Researcher: The target is a Sel1 repeat-containing protein from Chlorobiaceae, and the design is a 73-residue minibinder.

Target: MMKKSVTFFFCLMLFFGTAIADSREKIEETQLKAEQGNAQAQNKLGVFYEIGLGINQDDREAVKWYRLAAEQGYAEAQFNLGEMYEEGRGVQQDKPTAKAWYREACKNGWECGCKKLKLMDDDDCG

Starting binder: SKERAEELLKELEKVIEEGVEEGIPPEETLKAVSLLIAAQKDKLSKYELRELLEEAKEIIEEAYKEAEEEEEQ

The predicted pose of the binder on its target:
Amino acid sequence: MMKKSVTFFFCLMLFFGTAIADSREKIEETQLKAEQGNAQAQNKLGVFYEIGLGINQDDREAVKWYRLAAEQGYAEAQFNLGEMYEEGRGVQQDKPTAKAWYREACKNGWECGCKKLKLMDDDDCG
Amino acid sequence: SKERAEELLKELEKVIEEGVEEGIPPEETLKAVSLLIAAQKDKLSKYELRELLEEAKEIIEEAYKEAEEEEEQ
């Protein structure tokens, strides 16, 4: 058990704390923009809640923020909300609703939404 | 991109290693790592970010477990 020198420890703590502070500021800016109605920020905040990045994981909060962005037509959030409905995370599972959101995402240019629709329709063809 | 995610993972491994060496609690190292990953949302997909966090959790768990075993010996 060997402690680093005081100089080495001080440099590590300074570097470590600076990187965390910068990252915290970016998340706080995202939260402020999301509260002000910015759809991209609302989608980002949804992702942070869904995964637990920089904040405690919470699927219900993720759905809340995704819905706000999705209702503004933000295609990535429409896709993300579709996934939450398909899997029943933060909302009761509802595959028809998920399909509707994937259709909106596809219509708005999010290719993954189009791919989801193709897979779901192919399963119906038998 | 995969290259960007791999570069970030190497940086996270260094941060985790420093956390172990300095005796920082593993939950605090995880908080720091999750903040650094969150800052990359504009550059990485949701799936890449999730994979990075899960890989980082495994690395933290292994690194801190190894450090505890060395202290017990």
């Amino acid at each position: 058990m060997m402690k680093k020198s005081v100089t080495f420890f001080f440099c590590l703590m300074l570097f470590f704390g600076t990187a965390i502070a910068d990252s915290r500021e970016k998340i706080e800016e995202t939260q402020l923009k999301a509260e002000q109605g910015n759809a991209q920020a609302q989608n980002k905040l949804g992702v942070f809640y869904e995964i637990g990045l920089g904040i405690n994981q919470d699927d219900r909060e993720a759905v809340k923020w995704y819905r706000l962005a999705a209702e503004q037509g933000y295609a990535e959030a429409q896709f993300n909300l579709g996934e939450m409905y398909e899997e029943g995370r933060g909302v009761q599972q509802d595959k028809p609703t998920a399909k509707a959101w994937y259709r909106e995402a596809c219509k708005n240019g999010w290719e993954c939404g189009c791919k989801k629709l193709k897979l779901m329709d192919d399963d119906d063809c038998g | 991109s995969k290259e960007r995610a791999e570069e970030l993972l190497k940086e996270l491994e260094k941060v985790i290693e420093e956390g172990v060496e300095e005796g920082i609690p593993p939950e605090e190292t995880l908080k720091a790592v999750s903040l650094l990953i969150a800052a990359q949302k504009d550059k990485l997909s949701k799936y890449e970010l999730r994979e990075l966090l899960e890989e980082a959790k495994e690395i933290i768990e292994e690194a801190y477990k190894e450090a505890e075993e060395e202290e017990e010996q």

What is the site like?

Modeller: It is mostly helical. The target offers a hydrophobic stretch from Phe9 to Ile20, followed by Arg24 and Ile27. Val47, Phe48, Ile51 and loop residue Leu53 form another nonpolar patch, near the charged Lys44, Glu50, Glu76 and Glu83. All the structures and outcomes we discuss are computed, not measured.

Researcher: If S34L and I37R are made in the binder's second helix, does binding suffer?

Modeller: Yes, predicted binding suffers greatly, and the mutant has no reliable placement. In the parent sequence, Ser34 hydrogen bonds to the backbone of target Gly54, and Ile37 rests on target Leu53. Leucine lacks the hydroxyl and arginine brings charge to a greasy spot, so either could be responsible.

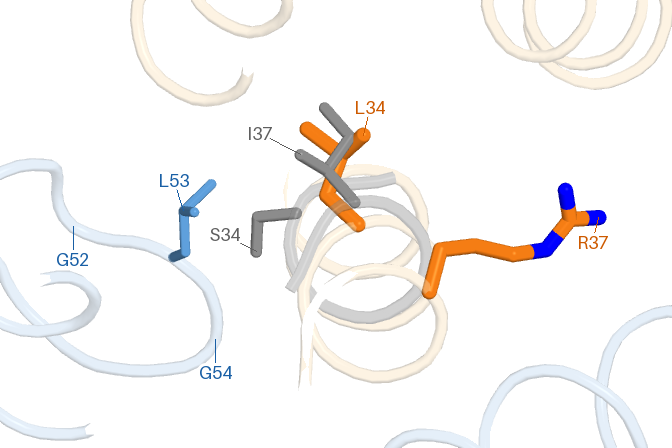
S34L and I37R overlaid on the parent pose near target Gly52, Leu53 and Gly54, with old side chains gray, new ones orange and target residues blue. Each close-up shows one of several predicted models, with close polar atoms joined by dashes; the text goes by what most predictions agree on, which may be fewer bonds.

Researcher: Is the mutant with E22N, K46M and L53F a stronger binder than the parent sequence?

Modeller: No, it is predicted to be far weaker, with no dependable pose. Binder Glu22 originally meets target Phe9, and binder Leu53 meets target Ile51 and Leu53. Lys46, in the third helix, forms salt bridges with target Glu50 and Glu83 and a hydrogen bond to Asn80. Uncharged methionine cannot replace these, making it my main suspect.

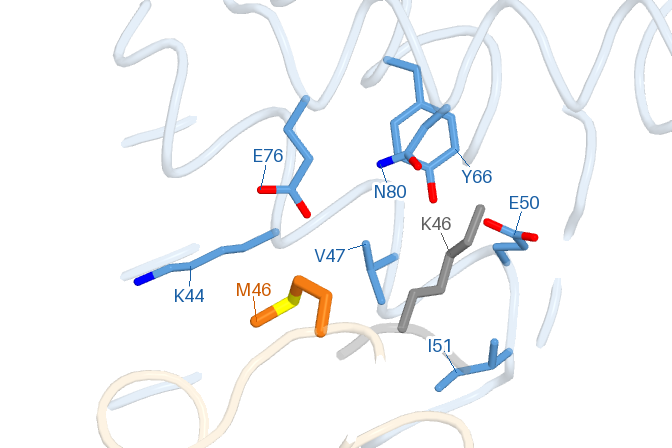
K46M with target Val47, Glu50, Glu76 and Asn80.

Researcher: What consequence do E22D and L49M have for binding?

Modeller: Predicted binding becomes weaker. The shorter Asp22 only grazes target Phe9, while Met49 keeps leucine's contact with target Leu53. Elsewhere, binder Lys41 loses target Val47 and its salt bridge to Glu76, and sits near the like-charged Lys44. That indirect change may contribute.

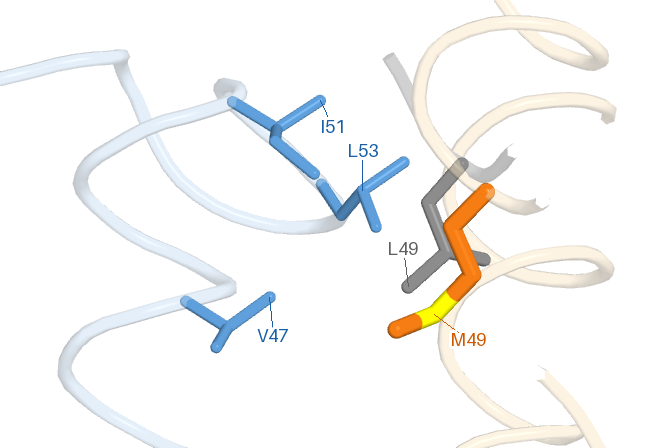
L49M with target Val47, Ile51 and Leu53.

Researcher: Should I expect A38K and K46A to boost binding?

Modeller: No, expect a steep decline, with no convincing pose. Binder Ala38 fits against target Ile27, Phe48 and Leu53, where a long, charged lysine is probably unwelcome. Alanine at 46 also removes the amine that pairs with the target's glutamates.

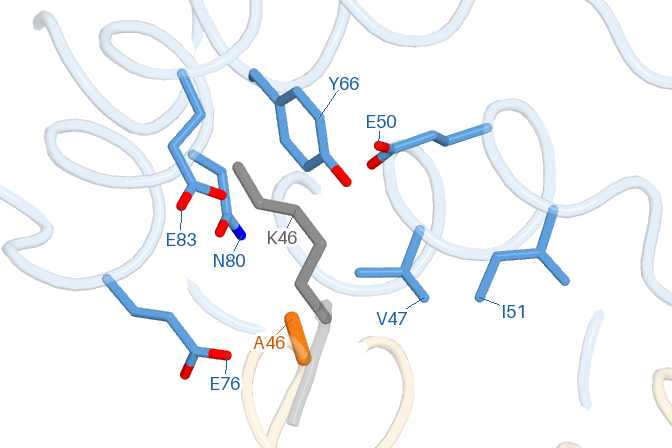
K46A with target Glu50, Asn80 and Glu83.

Researcher: Would binding suffer with G19H and K31E?

Modeller: No, the prediction actually improves. Neither original residue has a steady target contact. Now His19 brushes target Ile20, and Glu31 forms a salt bridge with target Arg24. Binder Leu35 also gains target Ile27, and Lys46 gains Ile51. Putting an acid opposite an arginine plausibly helps, although the two substitutions are not separated. Both join the parent sequence.

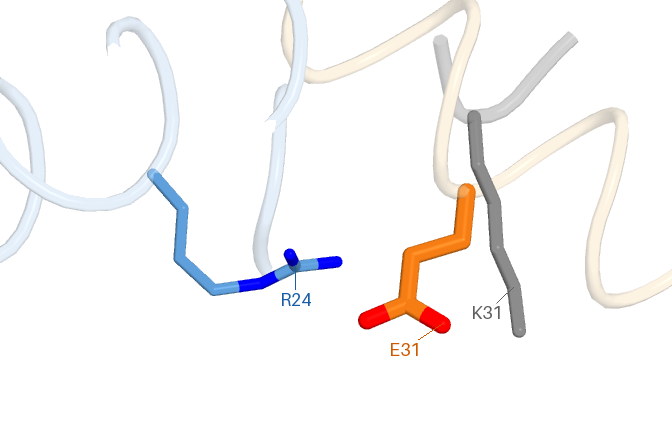
K31E with target Arg24.

Researcher: Does the mutant with E31S, A32Q and D42P bind more strongly than this new parent sequence?

Modeller: No, it is modelled as weaker. Ser31 gives up the salt bridge to target Arg24, and Pro42 gives up the one to target Lys44. Gln32 touches target Ile20 as alanine does. Binder Leu35 also loses target Arg24 and Ile27, and Ser34 slips off target Leu53, suggesting a looser second helix.

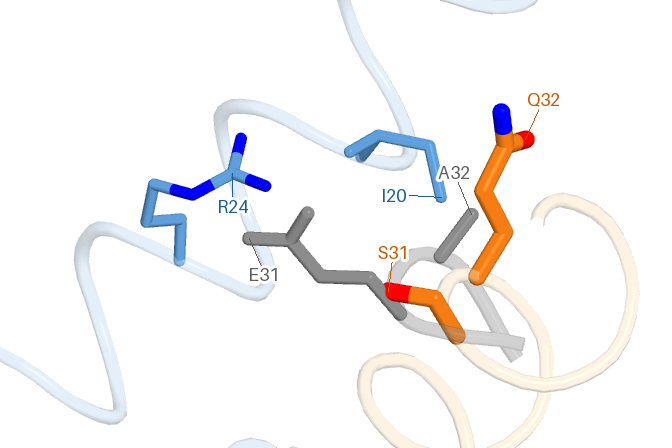
A32Q and E31S with target Ile20 and Arg24.

Researcher: What do E11V, L35F and K46R do to binding?

Modeller: It weakens in the prediction. Val11 remains marginal at target Phe16, and Phe35 keeps leucine's partners. Arg46 retains the bridges to target Glu50 and Glu83, but loses nonpolar contact with Glu50 and Ile51 and lies near the positive Arg89. Binder Glu31 also loses its bridge. Keeping the charge at 46 may preserve the pose without preserving the fit.

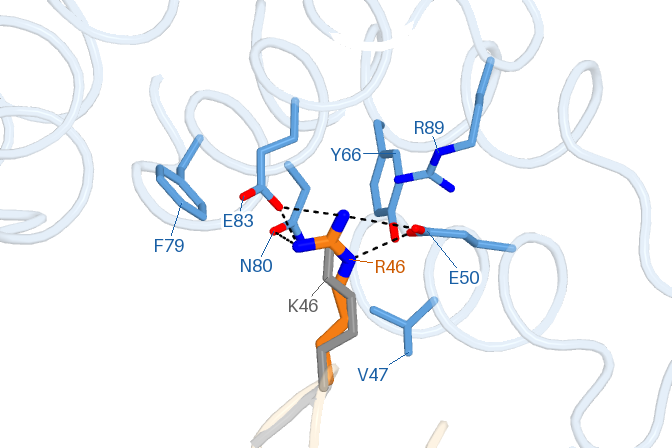
K46R with target Glu50, Asn80, Glu83 and Arg89.

Researcher: Is a boost likely from E18D, E31D and L36V?

Modeller: No, expect a decline. All three shorten a side chain. Asp18 still meets target Phe16, but Asp31 no longer pairs with target Arg24. Val36 only skims target Ile20 and Ser23, whereas leucine sits against Ala19 and Ile20. Reach seems to matter along with chemistry.

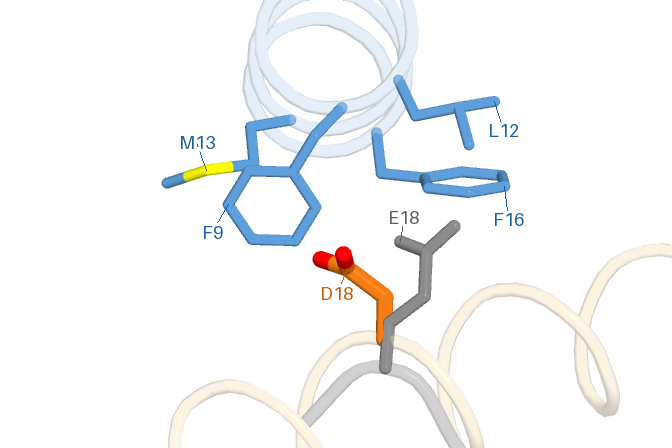
E18D with target Phe9, Leu12, Met13 and Phe16.

Researcher: If V15W and R50K are made, does binding suffer?

Modeller: Yes, predicted binding suffers. Trp15 adds target Ile20 to valine's contact with Phe16. Lys50, however, loses arginine's salt bridge to target Glu50 while staying on Ile51 and near Arg89, so it may keep the repulsion without the compensation. Binder Ala38 also loses target Ile27, and new contacts from Leu35 and Leu36 evidently fall short.

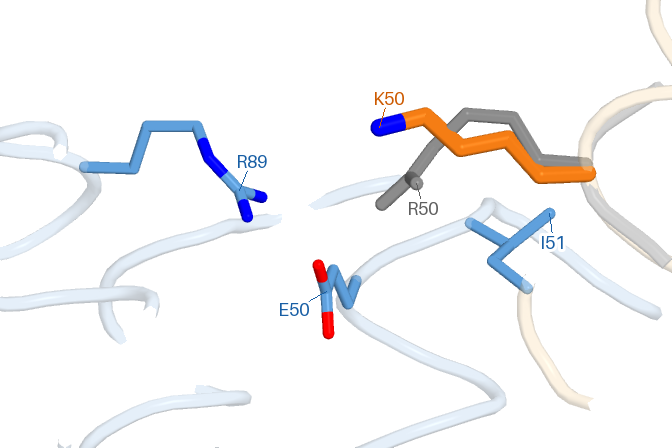
R50K with target Glu50, Ile51 and Arg89.

Researcher: Is the H19D, K41R and L49Y mutant stronger than the parent sequence?

Modeller: No, it is computed to be much weaker. Binder Lys41 lies along target Lys44, Val47 and Phe48 and pairs with Glu76, while Arg41 holds none of them steadily. Asp19 loses the faint touch on target Ile20, and Tyr49 stays on target Leu53. The loss at 41 looks most serious, though the bulkier tyrosine might contribute to it.

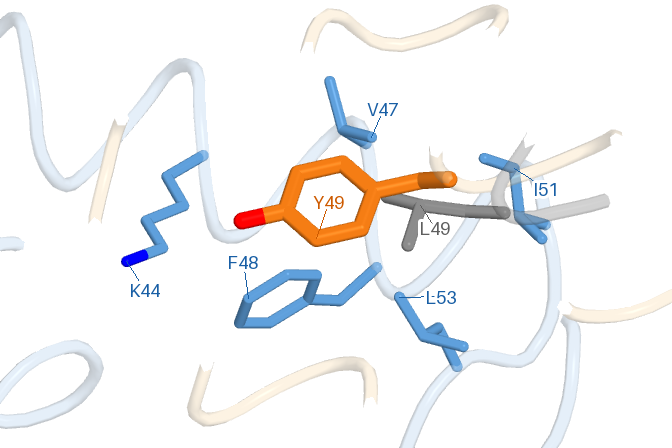
L49Y with target Val47, Phe48, Ile51 and Leu53.

Researcher: How do S34H, K46H and R50H affect binding?

Modeller: Predicted binding falls sharply, and the mutant finds no settled position. Histidine is shorter than lysine or arginine and mostly neutral, so it probably cannot sustain the bridges to target Glu50 and Glu83. At 34, it puts a ring where a small hydroxyl meets the target's loop.

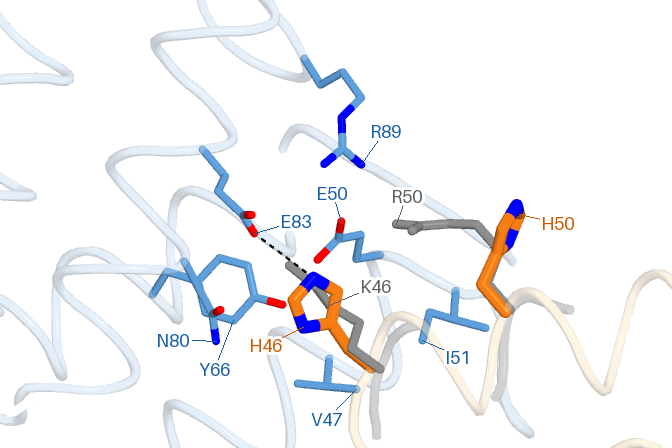
K46H and R50H with target Glu50, Ile51, Glu83 and Arg89.

Researcher: Should I expect a boost from K14F, E18W and S34I?

Modeller: No, expect a large decline. Binder Lys14 and Glu18 both lean on target Phe16, yet their aromatic replacements make no lasting contact. Ile34 keeps target Leu53 but cannot make serine's hydrogen bond to Gly54, and binder Leu35 and Ala38 both lose target Ile27. Adding hydrophobic bulk does not guarantee contact.

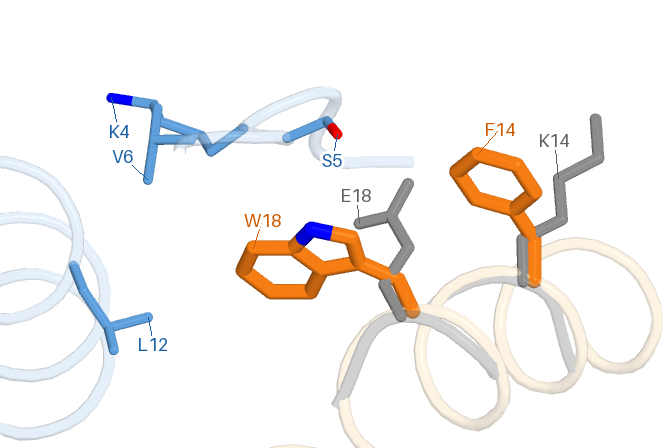
E18W and K14F, with the old binder overlaid on the new pose, near target Lys4, Ser5, Val6 and Leu12.

Researcher: Would L35Y and K46F hurt binding?

Modeller: Yes, the predicted loss is large, and no trustworthy pose emerges. Phenylalanine at 46 offers no charge to target Glu50 and Glu83. Tyrosine may also be too bulky where binder Leu35 sits among target Arg24, Ile27 and Gly54.

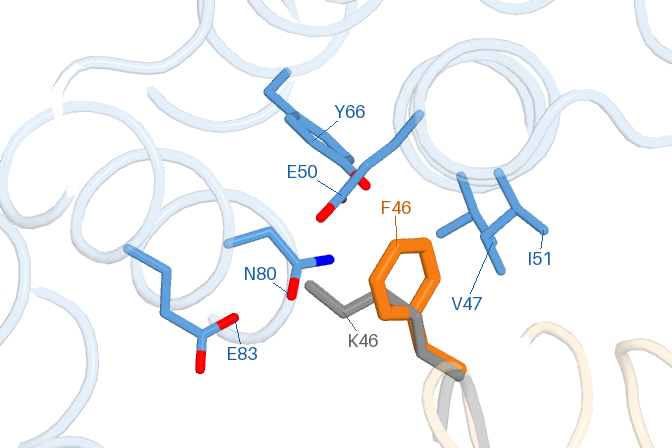
K46F overlaid on the parent pose near target Glu50, Asn80 and Glu83.

Researcher: Is the mutant with E31K and L53K the stronger binder?

Modeller: No, it is predicted to be about equivalent, so the parent sequence stays. Lys31 loses the bridge to target Arg24. Binder Lys53 trades leucine's nonpolar contact with target Ile51 for hydrogen bonds to the backbone of Ile51 and Gly52, and still touches target Leu53. A gain there may offset the loss, or the bridge may be worth little.

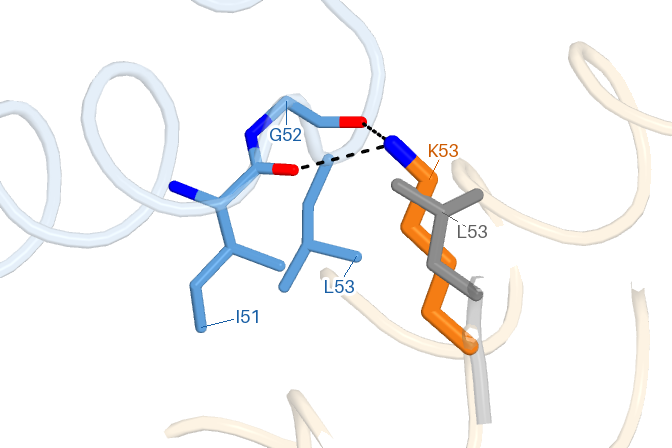
L53K with target Ile51, Gly52 and Leu53.

Researcher: What is the consequence of E18F, L35D and L36I?

Modeller: Modelled binding becomes weaker. Phe18 spreads from target Phe16 onto Phe9, Leu12 and Met13, and Asp35 pairs with target Arg24 while keeping Ile27. But binder Glu31 loses its own bridge to that arginine, Ser34 loses its hydrogen bond, and Ile36 makes only glancing contact. The disturbance along the second helix seems to outweigh the gains.

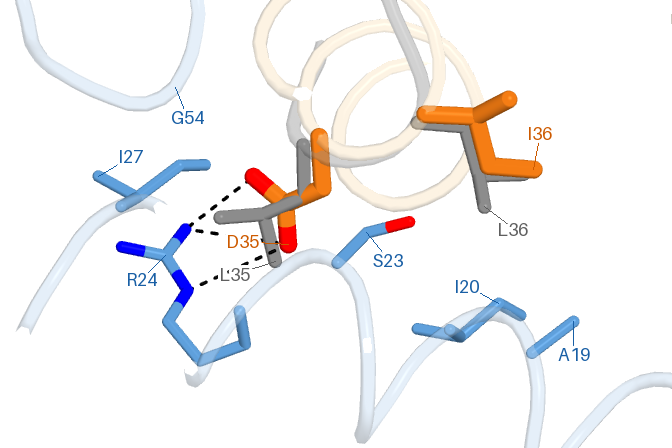
L35D and L36I with target Ala19, Ile20, Arg24 and Ile27.

Researcher: Should E11S, I37A and D42Y boost binding?

Modeller: No, expect essentially no change, and the parent sequence is kept. Ser11 drops a faint contact with target Phe16, Ala37 hardly reaches target Leu53, and Tyr42 loses the bridge to target Lys44. Binder Lys41 loses some nonpolar contact too, while Ser34 gains a backbone partner in target Gly52 and Ala39 meets target Lys26. The three substituted positions appear fairly tolerant.

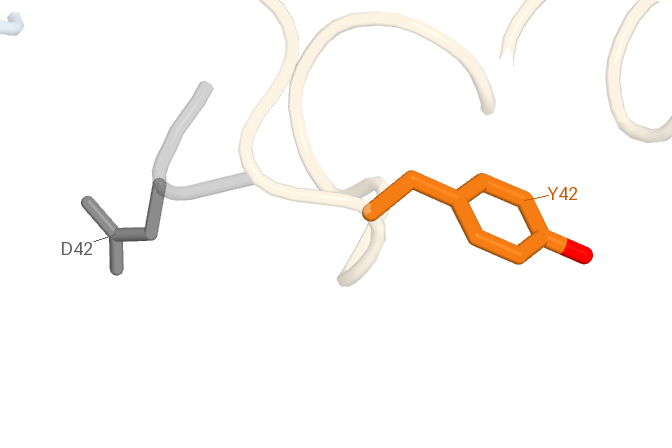
D42Y, with the old binder overlaid on the new pose and no target residue close enough to draw.

Researcher: If L35I, A38G and L53F are made, does binding suffer?

Modeller: No, predicted binding improves, and all three enter the parent sequence. Ile35 keeps target Arg24 and Ile27, exchanging Gly54 for Ser23. Gly38 only lightly touches alanine's partners, and Phe53 covers target Ile51 and Leu53 as leucine does. The contacts do not clearly explain the gain. It does suggest that L53F was not the main problem when combined with E22N and K46M.

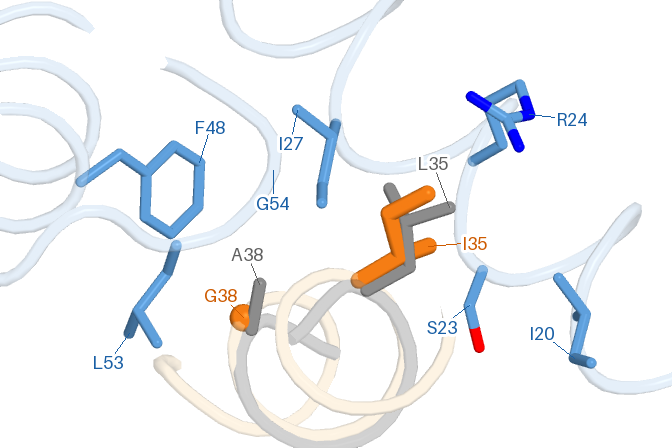
L35I and A38G with target Ser23, Arg24, Ile27, Phe48 and Leu53.

Researcher: Is the S34T, K41G and K46E mutant stronger than that parent sequence?

Modeller: No, it is predicted to be far weaker. Thr34 preserves the hydrogen bond to target Gly54. Gly41 bonds to target Lys44 through its backbone but gives up Val47, Phe48 and the Glu76 bridge. Glu46 hydrogen bonds to target Asn43 and Asn80, yet loses the bridges to Glu50 and Glu83 and sits near the like-charged Glu76. Removing both lysines from this acidic region is the likeliest cause.

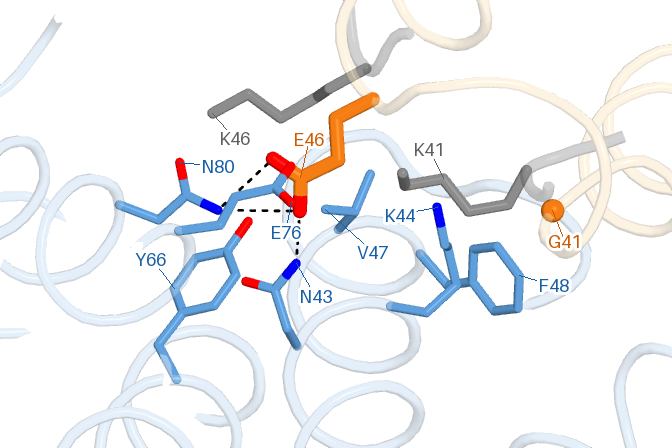
K46E and K41G with target Asn43, Lys44, Val47, Glu76 and Asn80.

Researcher: Which design comes out best overall, and what does this target want?

Modeller: The best carries G19H, K31E, L35I, A38G and L53F. It is predicted to bind better than the start, with a confidently modelled interface.

Final binder: SKERAEELLKELEKVIEEHVEEGIPPEETLEAVSILIGAQKDKLSKYELRELFEEAKEIIEEAYKEAEEEEEQ

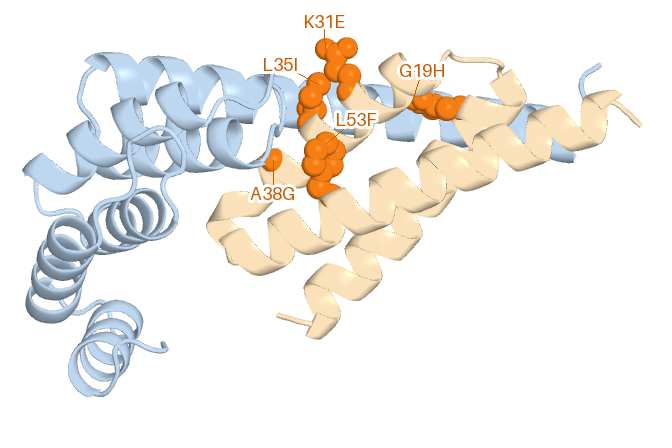
The whole final complex, with the target pale blue, the binder pale orange and side chains that differ from the start as orange spheres.

Modeller: The predictions favor binder lysines at 46 and 41, whose chains lie over target Val47 and whose charges reach Glu50, Glu83 and Glu76. Arg50 adds a bridge to target Glu50, and small, polar Ser34 bonds to the target's loop. Every mutant altering these positions fares worse, although each carries other substitutions too.

They also favor aliphatic residues at binder positions 35 and 36, against the target's Ala19 to Ile27 stretch, and a very small residue at 38. At 53, phenylalanine suits the target's Ile51 and Leu53, though lysine seems tolerated. Glutamate at 31 suits target Arg24 but appears dispensable, and positions 11, 37 and 42 allow some freedom. The predictions argue against removing or reversing the charge at 46, adding bulk at 34 or 38, and assuming that a similar side chain, such as arginine for lysine, keeps the same contacts.